# Reshaping a minibinder against a rubrerythrin family protein

Our target, a rubrerythrin family protein from Oscillospiraceae, or possibly one domain of it, has this sequence: MEQNNRAKEQETAEALNIQTNRPNRLYGRMMLDNLGGRNSEMSAVSLYLYNSMVAYQHKEVAGVFRQIAVQEMQHMQAFGHIALQMGENPRLWSAGSRGEMVYWSPGYNKYARETHKLISMAIKSEKAAIEKYSRQLNQIQDDGIYIALQQIILDEQSHVEILTKLYRKYSV

Our starting design is a 76-residue minibinder: GVTREQIVYAYRSALELLKRAKKALKEEGLSEEEERDLRSAIGIYTKIIRHPEERAKDDPELAAALARSLREVEAQ

This is the structural model for those sequences.
Amino acid sequence: MEQNNRAKEQETAEALNIQTNRPNRLYGRMMLDNLGGRNSEMSAVSLYLYNSMVAYQHKEVAGVFRQIAVQEMQHMQAFGHIALQMGENPRLWSAGSRGEMVYWSPGYNKYARETHKLISMAIKSEKAAIEKYSRQLNQIQDDGIYIALQQIILDEQSHVEILTKLYRKYSV
Amino acid sequence: GVTREQIVYAYRSALELLKRAKKALKEEGLSEEEERDLRSAIGIYTKIIRHPEERAKDDPELAAALARSLREVEAQ
């Protein structure tokens, strides 16, 4: 299992290492929002690490959360890399409602204590991300960004599968 | 750019996830929400699969690679 996970992680990282053609401000803003916005990969990484710490007495649950956090870090790198190619600075800031740049905040996350809530809230967050990224696919013409986003959607769907099975096991 | 290898990787990933989702949809004891989630996932995987298949119409090497991936996943 660990050997297969490491091989899969390397394959995913290579698949997400894309080269775009030229800067595009729409794509740049999209990538910054995916990287460090409210419903973002930084929010996901931070929350999964928190979930892993809180679930320490449930080794399987904590392990799943930690494993997912590592994959979300790869997504962060992919979005940050694309943002750089689009001419943006990937310092965890995104456009606010009035167009100003707003830094990412840990206050964007909700912090549960019970294991079943940690899992169910993670599932909801994953589904929201999939929905957001799926809508973004309709706006993307760049082949590299499109393929990277597709792979990220597939990763998020696999997270939903794993977390759903975990929830059924720990639904008390 | 994107390489053919990157396209094929996403295609194969989607095929494997599709196969698992269809198998899971046949299990007993699924809640209405679980069934809805699986059907939604199947829709997403199917859409992802179609994209490289459309590109392959103008790219014989890609078409061959996609066909190999399909055969390998079906043989599992």
């Amino acid at each position: 299992m660990e050997q297969n996970n490491r091989a899969k992680e390397q394959e995913t990282a290579e698949a997400l290492n894309i080269q775009t053609n030229r800067p595009n401000r729409l794509y740049g803003r999209m990538m910054l929002d995916n990287l460090g916005g409210r419903n973002s990969e930084m929010s996901a990484v931070s929350l999964y690490l928190y979930n892993s710490m809180v679930a320490y007495q449930h080794k399987e649950v904590a392990g799943v959360f930690r494993q997912i956090a590592v994959q979300e870090m790869q997504h962060m790198q992919a979005f940050g890399h694309i943002a750089l190619q689009m001419g943006e600075n990937p310092r965890l800031w995104s456009a606010g409602s009035r167009g100003e740049m707003v830094y990412w905040s840990p206050g964007y996350n909700k912090y549960a204590r019970e294991t079943h809530k940690l899992i169910s809230m993670a599932i909801k967050s994953e589904k929201a991300a999939i929905e957001k990224y799926s809508r973004q696919l309709n706006q993307i013409q760049d082949d590299g960004i499109y393929i990277a986003l597709q792979q990220i959607i597939l990763d998020e769907q696999s997270h939903v599968e794993i977390l759903t099975k975990l929830y059924r096991k720990y639904s008390v | 750019g994107v390489t053919r290898e990157q396209i094929v990787y996403a295609y194969r990933s989607a095929l494997e996830l599709l196969k698992r989702a269809k198998k899971a949809l046949k299990e007993e004891g699924l809640s209405e929400e679980e069934e809805r989630d699986l059907r939604s996932a199947i829709g997403i995987y199917t859409k992802i699969i179609r994209h490289p298949e459309e590109r392959a119409k103008d790219d014989p090497e890609l078409a061959a690679a996609l066909a190999r991936s399909l055969r390998e996943v079906e043989a599992q």

The site is mostly helical. On the target, Ile147 and Leu154 offer hydrophobic surface among Tyr146, Gln150, Gln151 and Gln157, with charged residues such as Lys127, Asp143, Glu161 and Arg168 around them. The binder meets this surface mainly with its first two helices.

Every structure and outcome here is a computer prediction, with no binding measured. We compare each candidate with the reference, meaning the best design so far, and every replacement is in the binder.

## Q6W, I7F, A14L and I44T

We begin at binder Gln6, which hydrogen-bonds to the target backbone at Glu14 and Asn17 and rests on Ala15. Ile7 sits against target Ile147, Ala14 against Leu154, and Ile44 only grazes the site. Carrying these replacements, the binder is predicted to bind less well than the reference.

Trp6 lies on target Glu14 and Ala15 without the hydrogen bonds, Phe7 moves to Asp143, and Thr44 stays marginal. Leu14 still meets target Leu154, but binder Ile48 no longer does. Lost hydrogen bonds and crowding could both contribute.

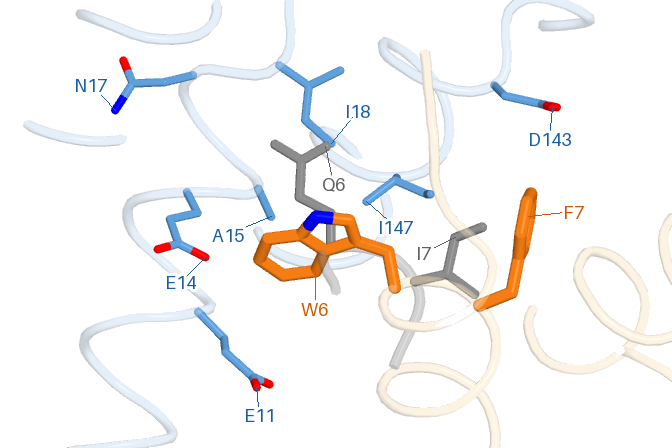
Q6W and I7F near target Glu14, Ala15, Asn17, Asp143 and Ile147, with old side chains gray, new ones orange and target residues blue. Each close-up shows one of several predicted models, with close polar atoms joined by dashes; only those that persist from model to model count as bonds in the text.

## A24E

Next, the binder is altered by A24E, at a first-helix position with no lasting target contact. Its modelled grip is thereby loosened.

The glutamate finds no steady partner either, so the contacts leave this loss unexplained.

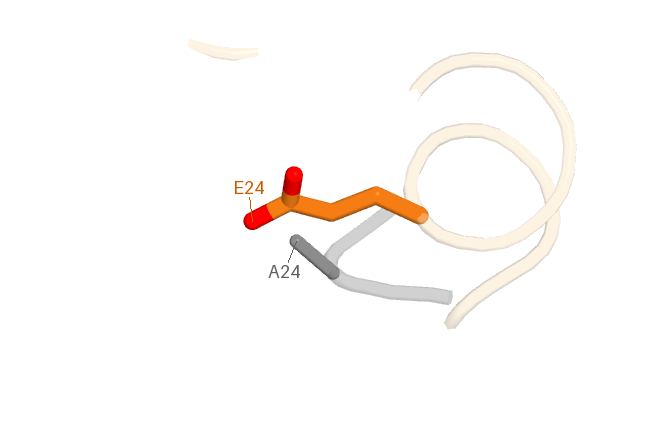
A24E, with no target residue near enough to draw.

## A10E, D37N, Y45F and R55Q

Binder Asp37 and Arg55 form salt bridges with target Lys127 and Asp143. Tyr45 lies against target Leu154 and Gln157, while Ala10 brushes Gln151 and Leu154. If the binder undergoes these replacements, its complex is expected to form far less readily.

No reliable placement emerges. Neutralizing salt-bridge partners and putting a charge near hydrophobic surface are both plausible costs, which this candidate cannot separate.

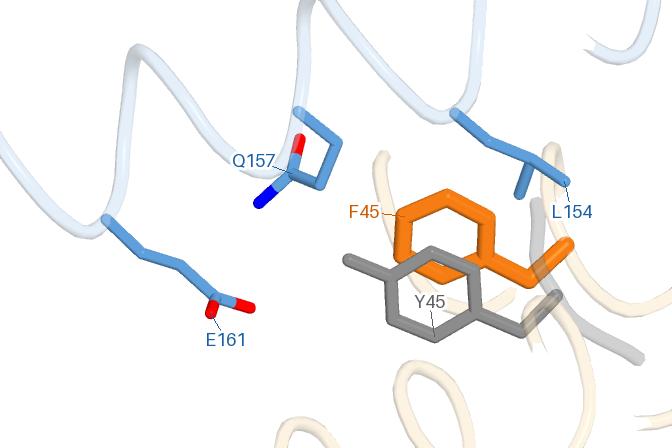
Y45F beside target Leu154, Gln157 and Glu161.

## G1M

At the binder's tip, Gly1 makes a backbone-to-backbone hydrogen bond with target Gln19. In the model, it seems that the G1M variant binds less strongly than the reference.

Methionine keeps that bond and adds no contact, so the reason is unclear. We still have the starting design as our reference.

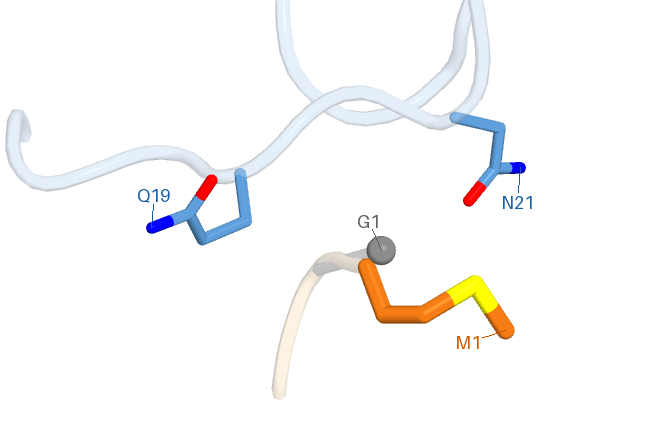
G1M near target Gln19 and Asn21.

## H51S

On the second helix, binder His51 leans against target Tyr146. After H51S, predicted binding improves greatly.

Yet Ser51 holds no steady contact with the target. Perhaps a smaller side chain lets the helix settle more comfortably, although the contacts alone do not show why. We carry H51S forward in the new reference.

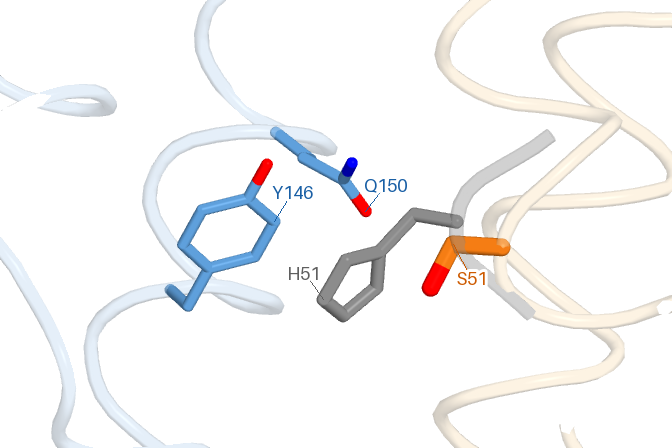
H51S beside target Tyr146 and Gln150.

## I7H, R20H, A41Y and I48N

Binder Ile48 nestles against target Gln150 and Leu154, and Arg20 pairs with Glu161. Ile7 and Ala41 lightly touch target Ile147 and Gln157, respectively. In terms of predicted binding, these replacements make the binder far inferior to the reference.

The model cannot position it with confidence. Asparagine is a poor substitute for isoleucine on hydrophobic surface, and mostly neutral histidine is unlikely to keep a salt bridge. Either might matter, as might the bulk of Tyr41.

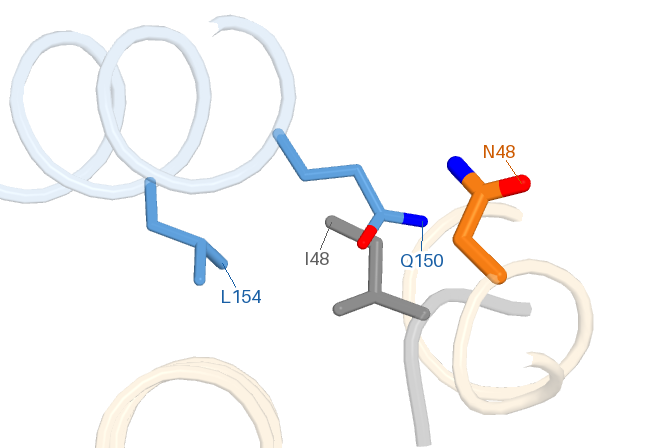
I48N, overlaid on the reference pose, with target Gln150 and Leu154.

## E27K, E34T, A41E and I48L

Here we revisit binder Ala41, near target Gln157, and Ile48, on Gln150 and Leu154. We also change Glu34, which forms a salt bridge with target Arg168, and the loop residue Glu27, which skims the same arginine. Carrying these replacements, the binder is greatly impaired in computed binding.

Its placement is too uncertain to read contacts from. Removing acids near target Arg168 while adding a lysine may spoil the charge match, and we cannot judge the conservative I48L separately.

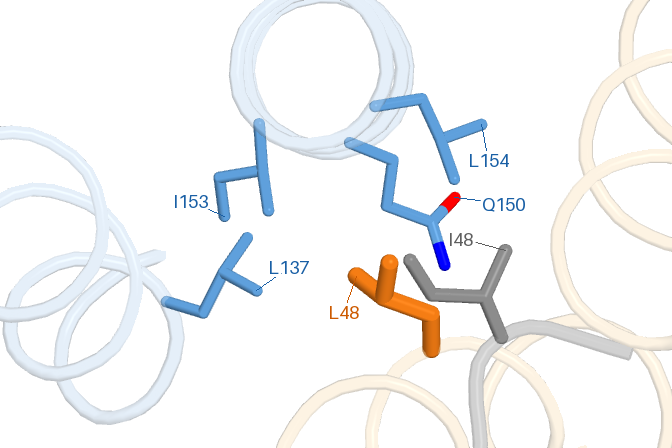
I48L among target Leu137, Gln150, Ile153 and Leu154.

## Y9R, A10V, S13M and A24E

Now the binder is altered along its first helix. Tyr9 hydrogen-bonds to target Lys8 and Thr12 and lies against Glu11, Ala15 and Gln151. Ala10 touches target Ile147, Ser13 hydrogen-bonds to Gln151, and Ala24 has no steady partner. With these replacements, the predicted grip is tightened.

Arg9 forms a salt bridge with target Glu11 and keeps the contact with Ala15, which binder Gln6 loses. Val10 spans target Ile147, Gln150 and Gln151, and Met13 reaches Leu154. Glu24 now pairs with target Lys165, though it also approaches the like-charged Glu161.

Fuller hydrophobic coverage and new charge pairs probably help, but no single replacement can claim the gain. Remember that A24E alone was unfavorable in the starting design. All four enter the reference, alongside H51S.

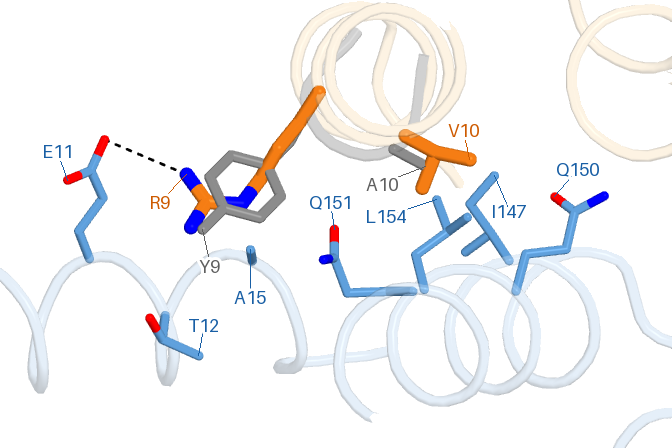
Y9R and A10V with target Glu11, Ala15, Ile147, Gln150 and Gln151.

## M13R, S40E, A41R and S51R

Binder Met13 rests on target Leu154, and Ser40 has no steady contact. Ala41 just reaches target Gln157, as Ser51 does Tyr146 and Gln150. If the binder undergoes these replacements, the complex is predicted to form much less readily.

Look at the new contacts, though. Arg13, Arg41 and Arg51 form salt bridges with target Asp155, Glu161 and Asp143, while Glu40 remains unpaired. Binder Leu17 loses touch with target Ser158. The arginines may cost more in crowding and lost hydration than their bridges repay.

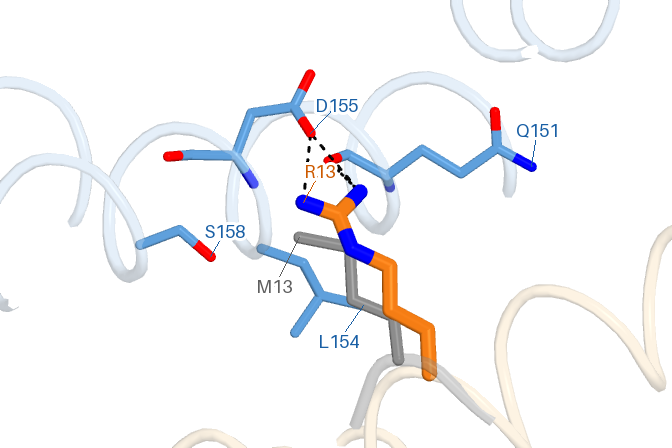
M13R near target Gln151, Leu154, Asp155 and Ser158.

## S69A

Binder Ser69 sits on the third helix, with no regular target contact. It seems from the prediction that the S69A variant binds about as strongly as the reference.

Alanine makes no steady contact either, as we might expect away from the interface. We keep Ser69.

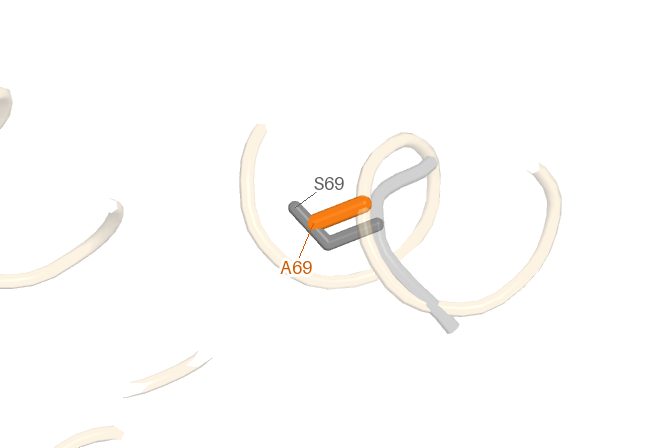
S69A, with no target residue within drawing range.

## Q6V, A14H, D37W and I48M

Binder Ala14 and Ile48 both meet target Leu154, and Asp37 pairs with Lys127. Gln6 by now only skims the target around Ala15 and Ile147. After these replacements, modelled binding deteriorates sharply.

The binder adopts a different pose. Val6 lands on target Tyr146 and Ile147, His14 hydrogen-bonds to Ser134, Trp37 lies on Lys127 and Ala128, and Met48 meets Leu137 and Asn138. Disrupted packing around target Leu154 is a likely contributor, as is the lost salt bridge.

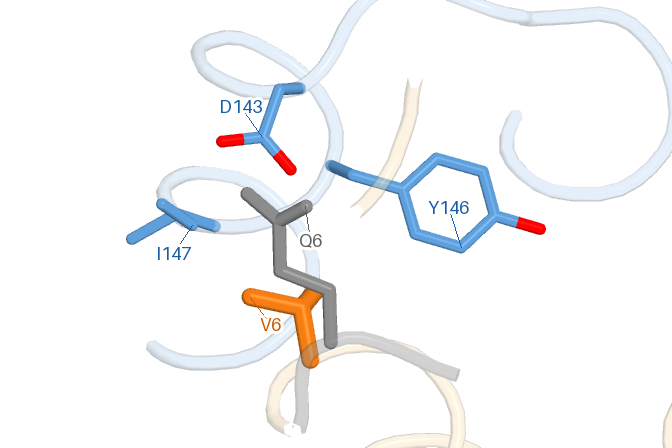
Q6V with target Asp143, Tyr146 and Ile147, the reference binder overlaid on the candidate's pose.

## V2H, V10E, M13Y and Y45E

Binder Val2 covers target Asp143 and Ile147, and Val10 covers Ile147, Gln150 and Gln151. Met13 and Tyr45 share target Leu154, with Tyr45 extending to Gln157. For binding, the prediction suggests that these replacements leave the binder far inferior to the reference.

No trustworthy arrangement of the complex appears. Glutamates are costly to bury and probably suit this hydrophobic patch poorly, though the histidine and tyrosine could share the blame.

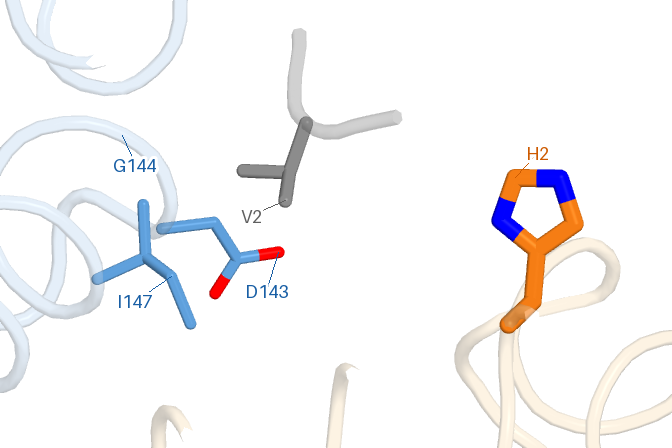
V2H, superposed on the reference pose, near target Asp143, Gly144 and Ile147.

## A14H

Now we take binder Ala14 on its own, a small methyl group set against target Leu154. Carrying A14H, the binder is severely impaired in predicted binding.

The pose changes, and His14 ends up against target Ser134, hydrogen-bonded to it. So this replacement is enough to displace the modelled binder. I infer that the spot beside target Leu154 has little room, which also fits the earlier candidate containing Leu14.

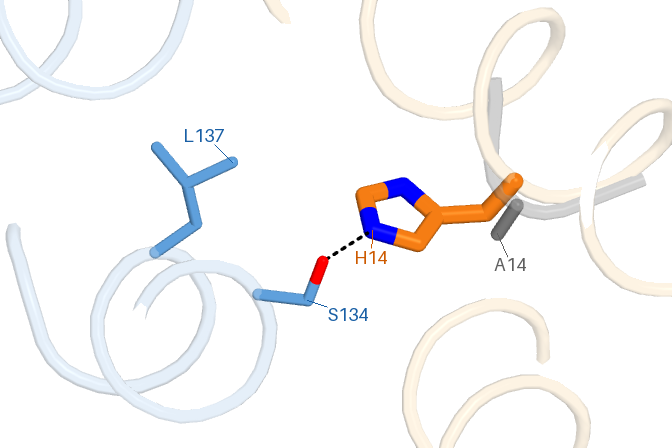
A14H with target Ser134 and Leu137, the reference binder overlaid on the candidate's pose.

## A14P, E24D, E33D and A41L

The binder is altered at Ala14, on target Leu154, and at Glu24, paired with Lys165. Glu33 and Ala41, which graze target Lys127 and Gln157, change too. Its computed grip is thereby greatly loosened.

The pose shifts. Pro14 meets target Gln150, Asp24 loses the salt bridge, Asp33 pairs with Arg168, and Leu41 lies on Gln157 and Glu161. Binder Val2 also leaves target Ile147. Proline may distort the first helix, though it is not tested alone.

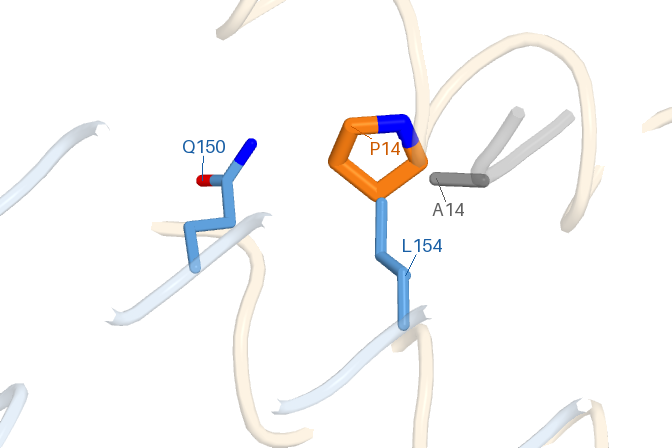
A14P beside target Gln150 and Leu154.

## R9K, L17M, A41R and S51R

Binder Arg9 pairs with target Glu11 and touches Ala15, while Leu17 rests on Leu154 and Ser158. Ala41 lies at the edge of target Gln157, and Ser51 at the edge of Tyr146 and Gln150. If the binder undergoes these replacements, its complex is expected to form far less readily.

Lys9 gives up the salt bridge and merely brushes target Gln151. Met17 keeps leucine's contacts and adds target Gln157. Arg41 and Arg51 again bridge to target Glu161 and Asp143. Both candidates with this arginine pair fare poorly, which suggests, without proving, that one or both positions need something small.

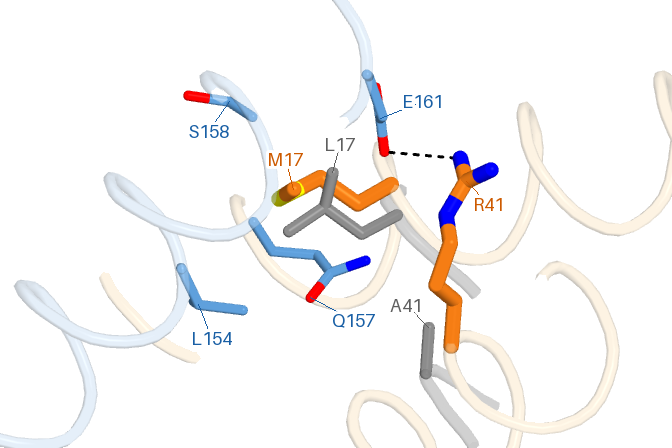
L17M and A41R with target Leu154, Gln157, Ser158 and Glu161.

## What this target wants from a binder

The best design carries Y9R, A10V, S13M, A24E and H51S: GVTREQIVRVYRMALELLKRAKKELKEEGLSEEEERDLRSAIGIYTKIIRSPEERAKDDPELAAALARSLREVEAQ

It is predicted to bind far better than the starting design, with a confidently modelled interface.

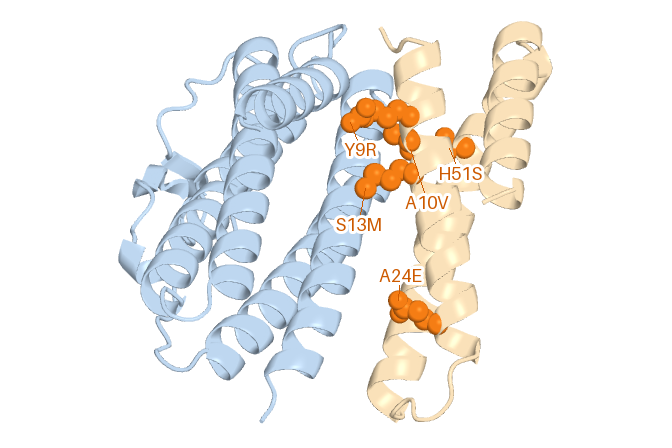
The whole final complex, with the target pale blue, the binder pale orange and the side chains that differ from the start as orange spheres.

The predictions favor a closely fitted hydrophobic center. Binder Met13, Ala14, Leu17, Tyr45 and Ile48 surround target Leu154, while binder Val2 and Val10 cover target Ile147. Around that center, they favor complementary charges: binder Arg9, Arg20, Glu24, Glu34, Asp37 and Arg55 pair with target Glu11, Glu161, Lys165, Arg168, Lys127 and Asp143, respectively. Most of these assignments rest on modelled contacts and grouped replacements.

The clearest evidence from single replacements favors small side chains in the binder: alanine over histidine at 14, serine over histidine at 51, and glycine over methionine at 1. More tentatively, the predictions argue against charges on the hydrophobic patch, proline at 14, arginines at 41 and 51 together, and removing established salt bridges. Above all, they favor a comfortable fit around target Leu154 over simply adding contacts.